The binder covered a patch of a DUF4287 domain-containing protein from Streptomyces that is made up of helices and the loops next to them. Glutamates and arginines give this surface a mixed charge, and among them lie a tryptophan, a proline and leucines. The binder was an antibody Fv with a heavy chain (HC) and a light chain (LC), and residues are numbered sequentially along each chain. Nothing here was measured: the structures are predictions, and every judgement of binding was inferred from them.

Target: MTDSVKGPASYFPSIEKKYGRPVAEWKDLIRSSPLTRHGELVTWLKTEHALGHGHANALVAHTLAEDNGR

Starting design: VH: EVQLQQSGPVLVKPGASVKISCKASGYTFTIYTIHWVRQSNGKSLEWIGRIYPRSGDTSYKHNFKDKASLTVDKSSSTAYMELHSLTSEDSAVYYCAREHLAYWGQGTTLTVSS VL: QAVVTQESALTTSPGETVTLTCRSSTGAVTDEQLVNWVQEKPDHLFTGLIAGTDNRFPGVPARFSGSLIGDKAALTITGAQTEDEAIYFCALGYDAHLVFGGGTKLTVL

Predicted starting complex, target first:
Amino acid sequence: MTDSVKGPASYFPSIEKKYGRPVAEWKDLIRSSPLTRHGELVTWLKTEHALGHGHANALVAHTLAEDNGR
Amino acid sequence: EVQLQQSGPVLVKPGASVKISCKASGYTFTIYTIHWVRQSNGKSLEWIGRIYPRSGDTSYKHNFKDKASLTVDKSSSTAYMELHSLTSEDSAVYYCAREHLAYWGQGTTLTVSS
Amino acid sequence: QAVVTQESALTTSPGETVTLTCRSSTGAVTDEQLVNWVQEKPDHLFTGLIAGTDNRFPGVPARFSGSLIGDKAALTITGAQTEDEAIYFCALGYDAHLVFGGGTKLTVL
Repeated sequence: MTDSVKGPASYFPSIEKKYGRPVAEWKDLIRSSPLTRHGELVTWLKTEHALGHGHANALVAHTLAEDNGR
Repeated sequence: EVQLQQSGPVLVKPGASVKISCKASGYTFTIYTIHWVRQSNGKSLEWIGRIYPRSGDTSYKHNFKDKASLTVDKSSSTAYMELHSLTSEDSAVYYCAREHLAYWGQGTTLTVSS
Repeated sequence: QAVVTQESALTTSPGETVTLTCRSSTGAVTDEQLVNWVQEKPDHLFTGLIAGTDNRFPGVPARFSGSLIGDKAALTITGAQTEDEAIYFCALGYDAHLVFGGGTKLTVL
């Protein structure tokens, strides 16, 4: 039995604090990318933009969910 | 139209330093990383490093850490690569390329001749 | 240290389908290598073709497509044209560093 898991947005205060940028700017960056696959977007943010894995994963998950109307 | 315009060819002696420029236009300079790559003997490509213009954060291939220094000037939308302690083995064509290797500069030929 | 391997040369004809491959010495090419494909034409003209597995840049003809096939990344040109004669490089990422393959010289006769 798994514990309940907070959604990606629960990381946003820590993302903004750690990287000094609004989440809206991160989402704009993700939307400007030619990449579409979740795994590639996460790898890209980690390697080109120095995000931690959990933060990159949360930003990508939230942005893709928003763009799918969720 | 996205363009990366590099500075012209350079001829120098061993031991010198040079600074190569890459002026970006046609997009918002600060949102995309700039990669630097060299092509030796018109054949193989070597990745040198990258810089994120918004923050100035850099990453280098380990064999270039003491060879190259990457900087930006955000006000002129220009990336720079300074190359240090040049030897004849550093003779190559040097390129800047935008994030994802999408757009490339025209190249800067560096000749190091004793 | 990682080595990225490409065919050194391939020959095709106009209208044919040709596939170029990109292999990593460390194992399978996955999303974690974040492949990029680049074309070099005469006069040192470099153009990005594909970011990641299969995302064409704007202006790149639809005959260019990318995929992961087995353990390798692949670039496929469906209906090759004479202007596709060029050198094609792949680049793979390893912990924020890029490694280029040796390039494939494609001849279209």

Each mutant was made from the working design, the best one up to that point, and compared with it. Binder residues carry an HC or LC prefix, and residues without one belong to the target.

## Mutant 1: LC A96S

LC A96S, in CDR-L3, was expected to leave affinity about the same. The alanine had rested against the target's T47, whereas the serine only grazed it. Adding a hydroxyl brought no new hydrogen bond, and the looser contact apparently cost little. The starting design remained the working design.

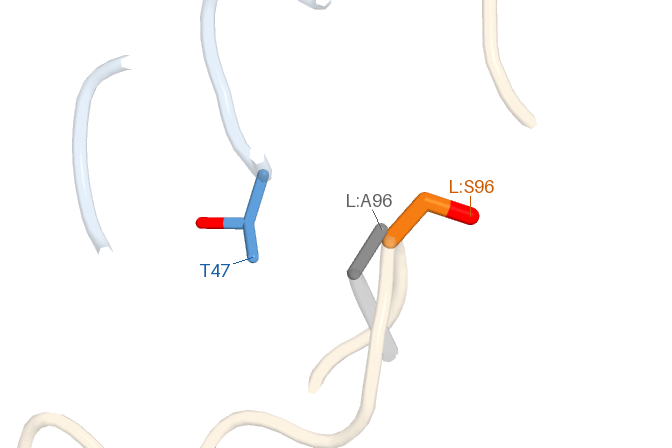
LC A96S beside target T47, with the old side chain in gray, the new one in orange and target residues in blue. In every panel, a dashed line is a polar contact in that particular model; only those that persist from model to model count as bonds in the text.

## Mutant 2: HC H100A

HC H100A, in CDR-H3, was expected to reduce affinity sharply. The histidine had lain against P34, L35 and W44, a nonpolar cluster where a target loop meets a helix. With alanine, the binder could not be placed reliably. A methyl group presumably fills too little of the space that the flat ring had occupied, and the histidine was kept.

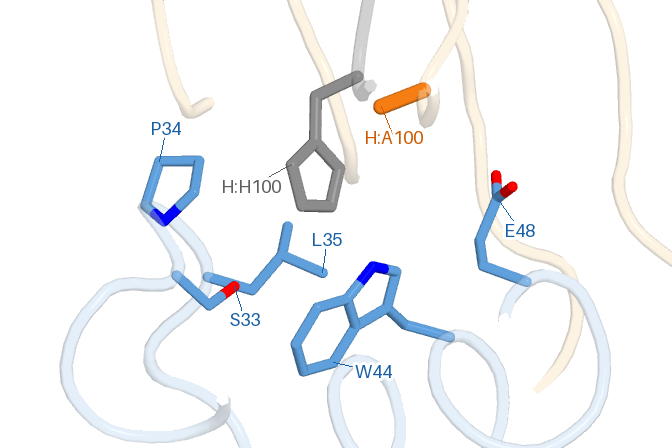
HC H100A with target S33, P34, L35, W44 and E48.

## Mutant 3: LC G52S

A large loss of affinity was predicted for LC G52S, in CDR-L2. The glycine had made only slight contact with L35 and E40, yet the mutant had no dependable binding pose. There may be no room for a side chain here, or the loop may need a backbone shape that glycine adopts more easily than other residues. The change was dropped.

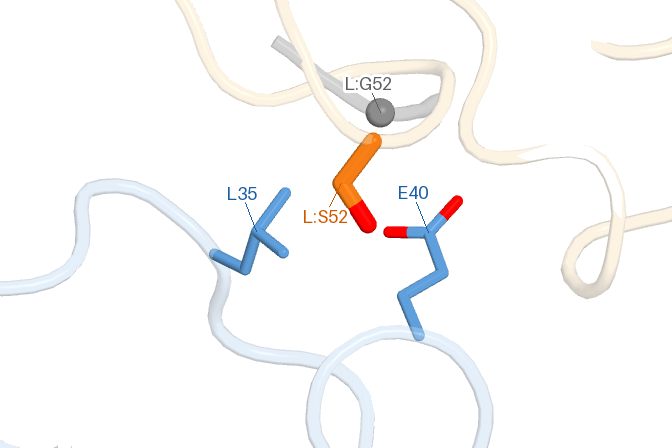
LC G52S near target L35 and E40, with the mutant laid onto the earlier design's pose.

## Mutant 4: HC R50Q

HC R50Q, in CDR-H2, was expected to reduce affinity. The arginine had hydrogen bonded to the backbone of T47 and lain along E48, and without it the position of the binder became uncertain. Glutamine can also donate hydrogen bonds, but it is shorter and uncharged, so it probably served less well beside the acidic E48. The arginine stayed.

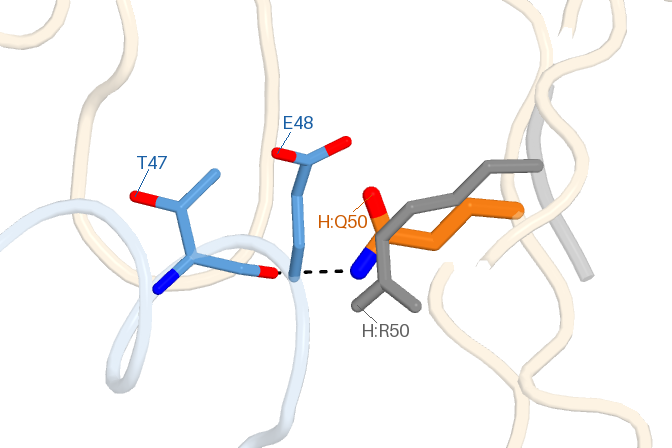
HC R50Q with target T47 and E48.

## Mutant 5: HC I31L + LC D31E

Together, HC I31L + LC D31E were expected to enhance affinity. In CDR-H1, the leucine kept the isoleucine's light contact with L29 and H49 and also brushed R21, while the neighbouring HC Y32 came to rest on L29. In CDR-L1, the glutamate preserved the aspartate's salt bridge to R37. It still lay against the like-charged E40 but no longer against G39.

Better coverage of the nonpolar L29 is a plausible source of the gain, although neither change was tested alone. Both entered the working design.

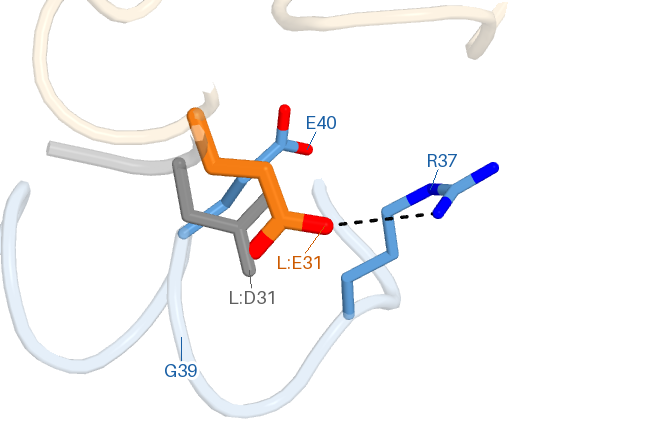
LC D31E with target R37, G39 and E40.

## Mutant 6: LC E31D + LC L34I

The CDR-L1 pair LC E31D + LC L34I was expected to reduce affinity greatly. LC E31 had formed the salt bridge to R37, and LC L34 had fitted against E40, T43 and W44 along a target helix. No convincing complex was predicted for the mutant.

Aspartate had been tolerated in the starting design, which casts suspicion on the isoleucine, whose branch close to the backbone gives it a different shape from leucine. The pair does not prove this, and neither change was kept.

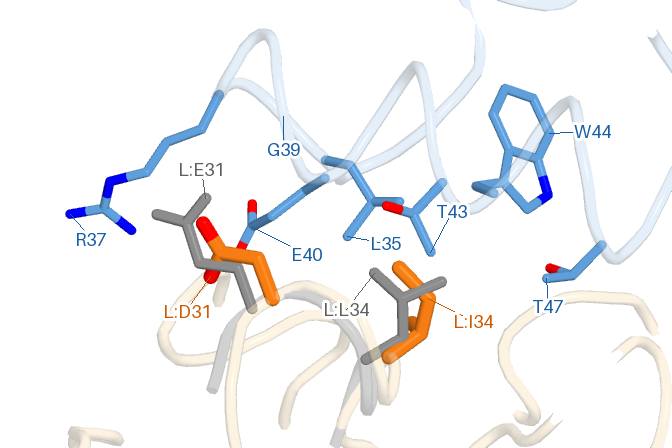
LC L34I + LC E31D with target residues including R37, E40, T43 and W44.

## Mutant 7: HC H100S

With HC H100S, predicted affinity fell steeply. In the working design, the histidine hydrogen bonded to S33 and W44 while covering P34, L35 and W44. The serine instead bonded to the backbone of T47, E48, H49 and A50, reflecting a different pose. HC L31 gained contact with L29, but HC Y32 lost its packing against S32, as did HC E99 against E48.

As with alanine, a small side chain seemed unable to hold the loop at the nonpolar cluster, and hydrogen bonds elsewhere did not compensate. The mutant was set aside.

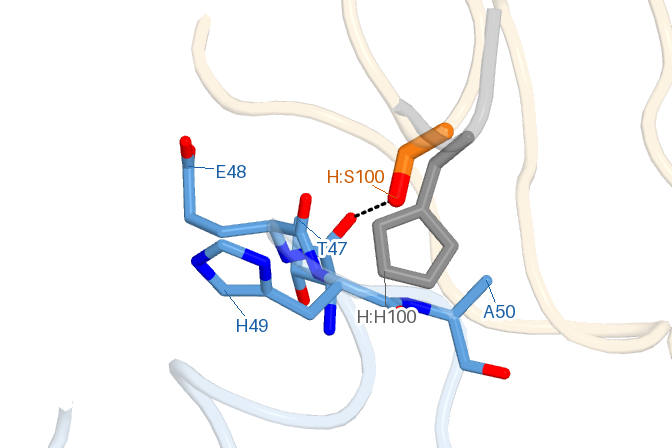
HC H100S with target T47, E48, H49 and A50, showing the old binder laid onto the new pose.

## Mutant 8: LC T53N + LC A96H

LC T53N + LC A96H, in CDR-L2 and CDR-L3, was expected to reduce affinity. The asparagine retained the threonine's backbone hydrogen bond to E40 but lost its side-chain bond to that residue and its contact with R37. The histidine reached further than the alanine had, bonding to the T47 backbone and leaning on E48.

Elsewhere, LC N55 gained a bond to E40, HC Y32 left L29, and HC R50 lost its bond to the T47 backbone. The histidine may therefore have displaced an existing interaction. The loss could not be assigned to either change, and both were discarded.

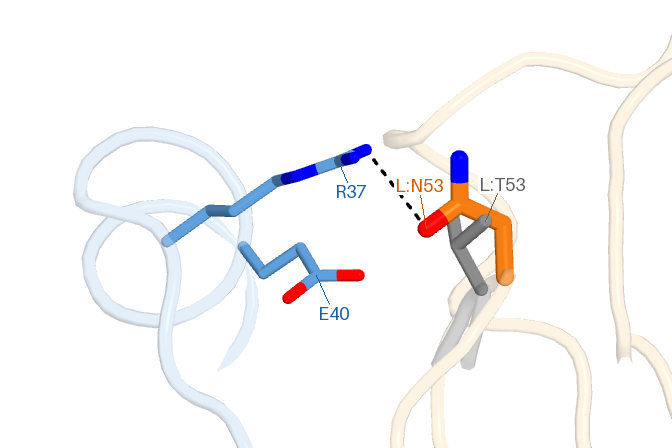
LC T53N with target R37 and E40.

## Mutant 9: LC N55K

Lower affinity was expected from LC N55K, in CDR-L2. The asparagine had nestled against P34 and L35 and hydrogen bonded to T36. Lysine touched P34 and T36 but lost both the bond and the L35 contact. A short amide appears to fit this target loop better than a long, flexible, charged chain, so the working design kept its asparagine.

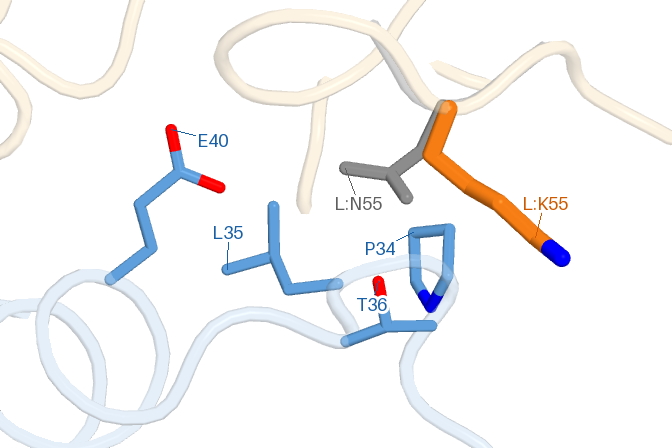
LC N55K with target P34, L35, T36 and E40.

## Mutant 10: LC F57V

LC F57V, also in CDR-L2, was expected to reduce affinity by a wide margin. The phenylalanine had lain against P34, and the valine mutant could not be positioned with confidence. Aromatic rings stack well on proline, and valine, although hydrophobic, probably lacked the reach and flat face to do the same. The change was not adopted.

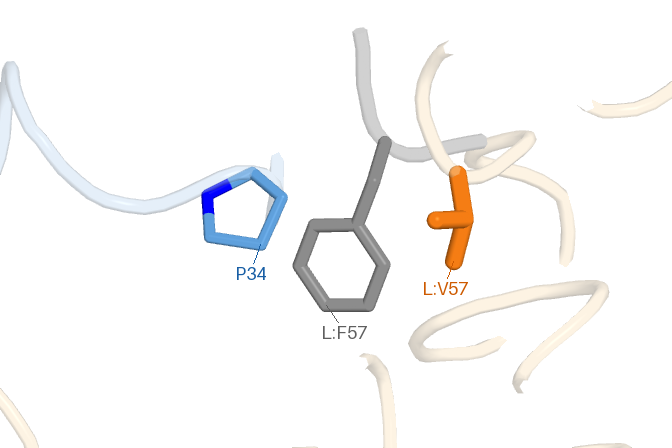
LC F57V beside target P34.

## Mutant 11: HC E99Y

Little difference in affinity was expected from HC E99Y, in CDR-H3. The glutamate had hydrogen bonded to W44 and H49 and pressed against both, at the price of sitting close to the negative E48. Tyrosine removed that like-charge pairing and kept contact with W44 and E48, but gave up the hydrogen bonds.

Around it, HC L31 gained contact with L29, and HC Y32 met W44 and exchanged packing on S32 for a bond to its backbone. HC R50 no longer lay along E48. Gains and losses seem to have cancelled, and the working design was unchanged.

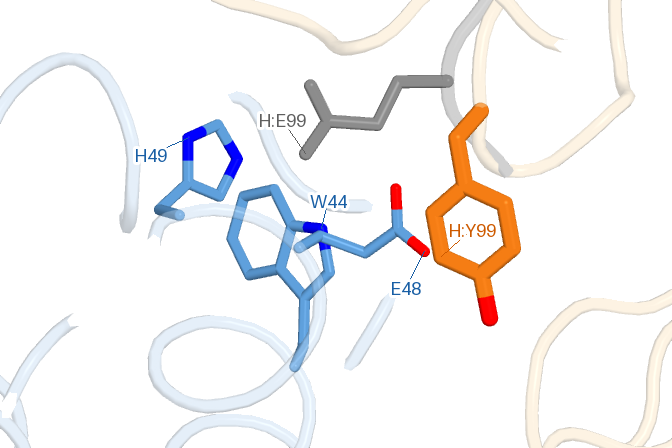
HC E99Y with target W44, E48 and H49.

## Mutant 12: HC H100A

HC H100A, now made in the design carrying HC L31 and LC E31, was again expected to reduce affinity severely. Alanine removed the ring that had bonded to S33 and W44 and covered the nonpolar cluster, and no reliable pose emerged. The changes adopted since the first test had evidently not made the histidine dispensable, and it was retained.

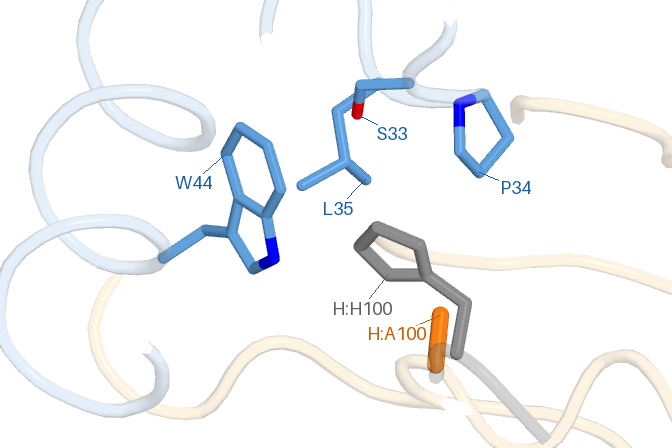
HC H100A with target S33, P34, L35 and W44.

## Mutant 13: HC Y52N

HC Y52N, in CDR-H2, was expected to enhance affinity. The tyrosine had hydrogen bonded to R21 and rested on H49, whereas the asparagine only skimmed E48 and H49. HC Y32 also lost its packing against S32. These contacts do not explain the gain, though the bulky ring may have been an awkward fit. The change was carried forward.

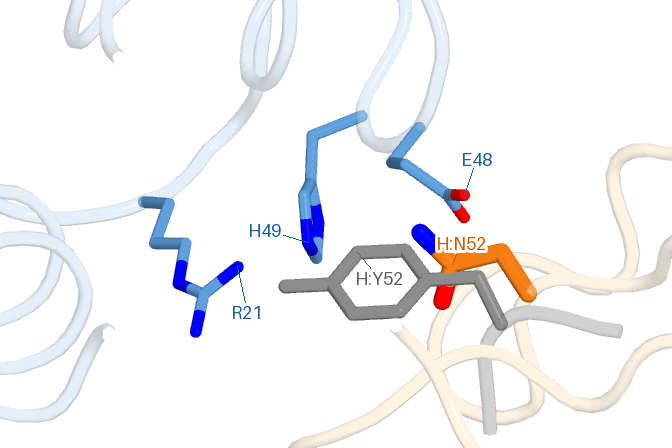
HC Y52N with target R21, E48 and H49.

## Mutant 14: LC L34Y

For LC L34Y, the prediction was a large reduction in affinity. The leucine had been in contact with L35, E40, T43 and W44, while the larger tyrosine kept only T43 and W44. LC T53 lost contact with R37, and LC N55 gained a bond to E40.

Taken with the earlier mutant that contained isoleucine here, this suggests a site that is particular about shape and gains nothing from extra bulk. The leucine stayed.

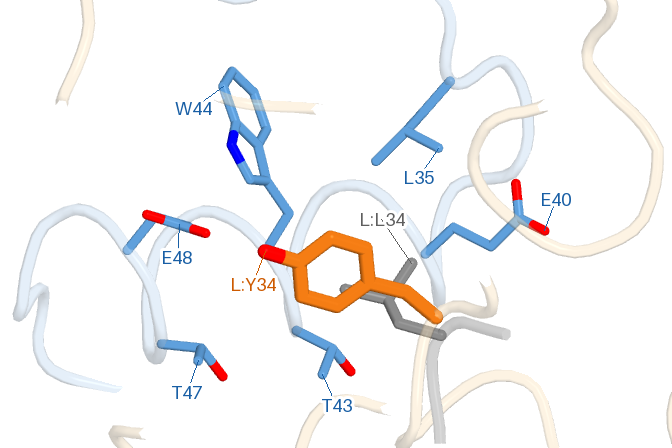
LC L34Y with target residues including L35, E40, T43 and W44.

## Mutant 15: HC R54L

Affinity was expected to rise with HC R54L, in CDR-H2. The arginine had formed a salt bridge with E25 but had also lain against R21, bringing positive charges together. Leucine kept the R21 contact without the charge, and it can pair well with the nonpolar stem of an arginine.

The HC T30 backbone gained a hydrogen bond to R21, and LC E32 gained one to T43. LC E31 and LC T53 lost their packing against R37, and LC E31 sat near the like charge of E40. Relief of the repulsion at R21 plausibly outweighed the lost salt bridge. This mutant became the working design.

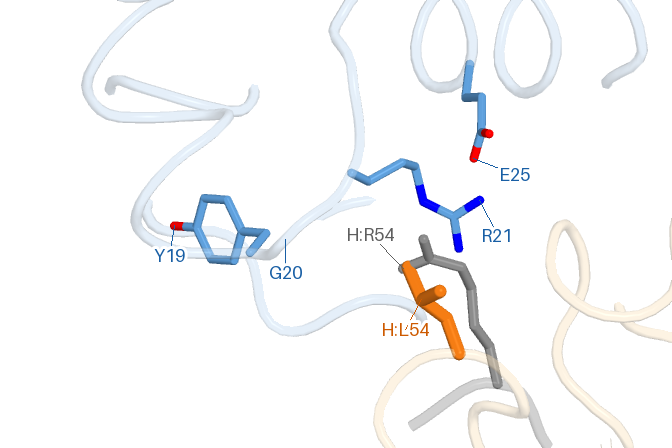
HC R54L with target Y19, G20, R21 and E25.

## Mutant 16: HC E99Y + LC E32D

Combining HC E99Y + LC E32D was expected to reduce affinity. The tyrosine again touched W44 and E48 without the glutamate's bonds to W44 and H49, and this time HC H100 also lost its bond to W44. In CDR-L1, the shorter aspartate scarcely reached T43, to which LC E32 had been hydrogen bonded.

HC E99Y alone had been roughly neutral, but in an earlier working design, so LC E32D cannot take the blame with certainty. Neither change was retained.

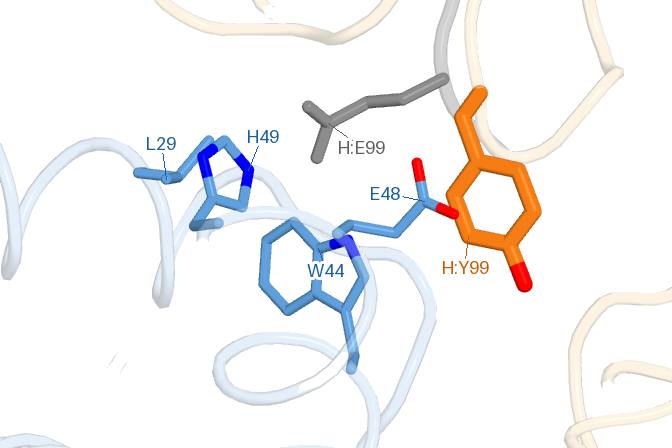
HC E99Y with target L29, W44, E48 and H49.

## Mutant 17: HC Y32H

HC Y32H, in CDR-H1, was expected to enhance affinity. Histidine kept both of the tyrosine's roles, lying against L29 and hydrogen bonding to S32. The differences appeared nearby, where HC L31 gained contact with D28 and HC H100 with S33. The smaller ring may have let the heavy-chain loops settle closer to the target. The change was kept.

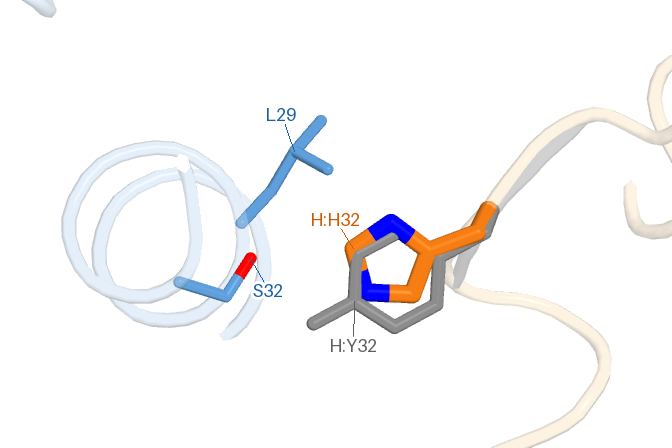
HC Y32H with target L29 and S32.

## The best design

The best design overall was mutant 17, which differed from the start by HC I31L + HC Y32H + HC Y52N + HC R54L + LC D31E. Its predicted affinity was far greater than that of the starting design, and its interface was modelled with confidence. In that model, the salt bridge to R37 came from LC D54 rather than LC E31.

Final design: VH: EVQLQQSGPVLVKPGASVKISCKASGYTFTLHTIHWVRQSNGKSLEWIGRINPLSGDTSYKHNFKDKASLTVDKSSSTAYMELHSLTSEDSAVYYCAREHLAYWGQGTTLTVSS VL: QAVVTQESALTTSPGETVTLTCRSSTGAVTEEQLVNWVQEKPDHLFTGLIAGTDNRFPGVPARFSGSLIGDKAALTITGAQTEDEAIYFCALGYDAHLVFGGGTKLTVL

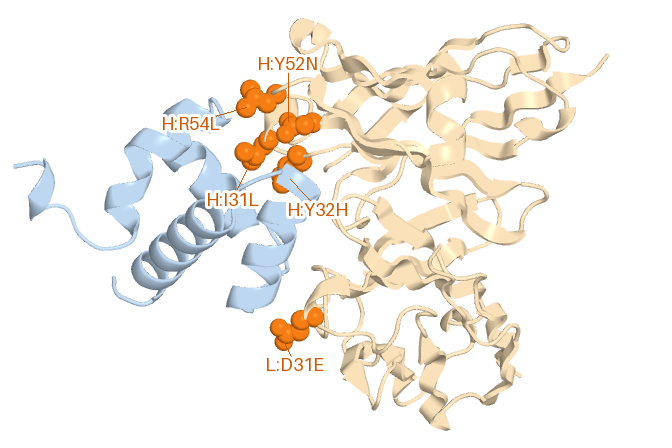
The whole final complex, with the target in pale blue, the binder in pale orange and the side chains that differ from the start as orange spheres.

## What this target wants

The predictions favored close, well-shaped coverage of P34, L35 and W44 above all. That meant a hydrogen-bonding ring at HC H100, an aromatic face at LC F57 against P34, and leucine at LC L34 against E40, T43 and W44. Glycine was preferred to serine at LC G52, although it made little contact itself.

Around this core, the models favored polar groups of the right reach. E48 was held by HC T33 and HC H35, with the long, positive HC R50 alongside. LC N55 bonded to T36 and LC T53 to E40. HC E99 bonded to W44 and H49, though tyrosine alone did about as well there, and LC A96 tolerated serine.

The predicted gains came mostly along the helix bearing E25, D28, L29 and S32, and at the adjacent R21. The favored residues were histidine at HC 32, a small amide at HC 52 and an uncharged leucine at HC 54, along with HC L31 and LC E31, which were supported only as a pair.

The predictions argued against shrinking HC H100 or LC F57, enlarging LC G52 or LC L34, putting lysine at LC 55, replacing HC R50 with glutamine, and placing a positive charge against R21, even when it brought a salt bridge to E25.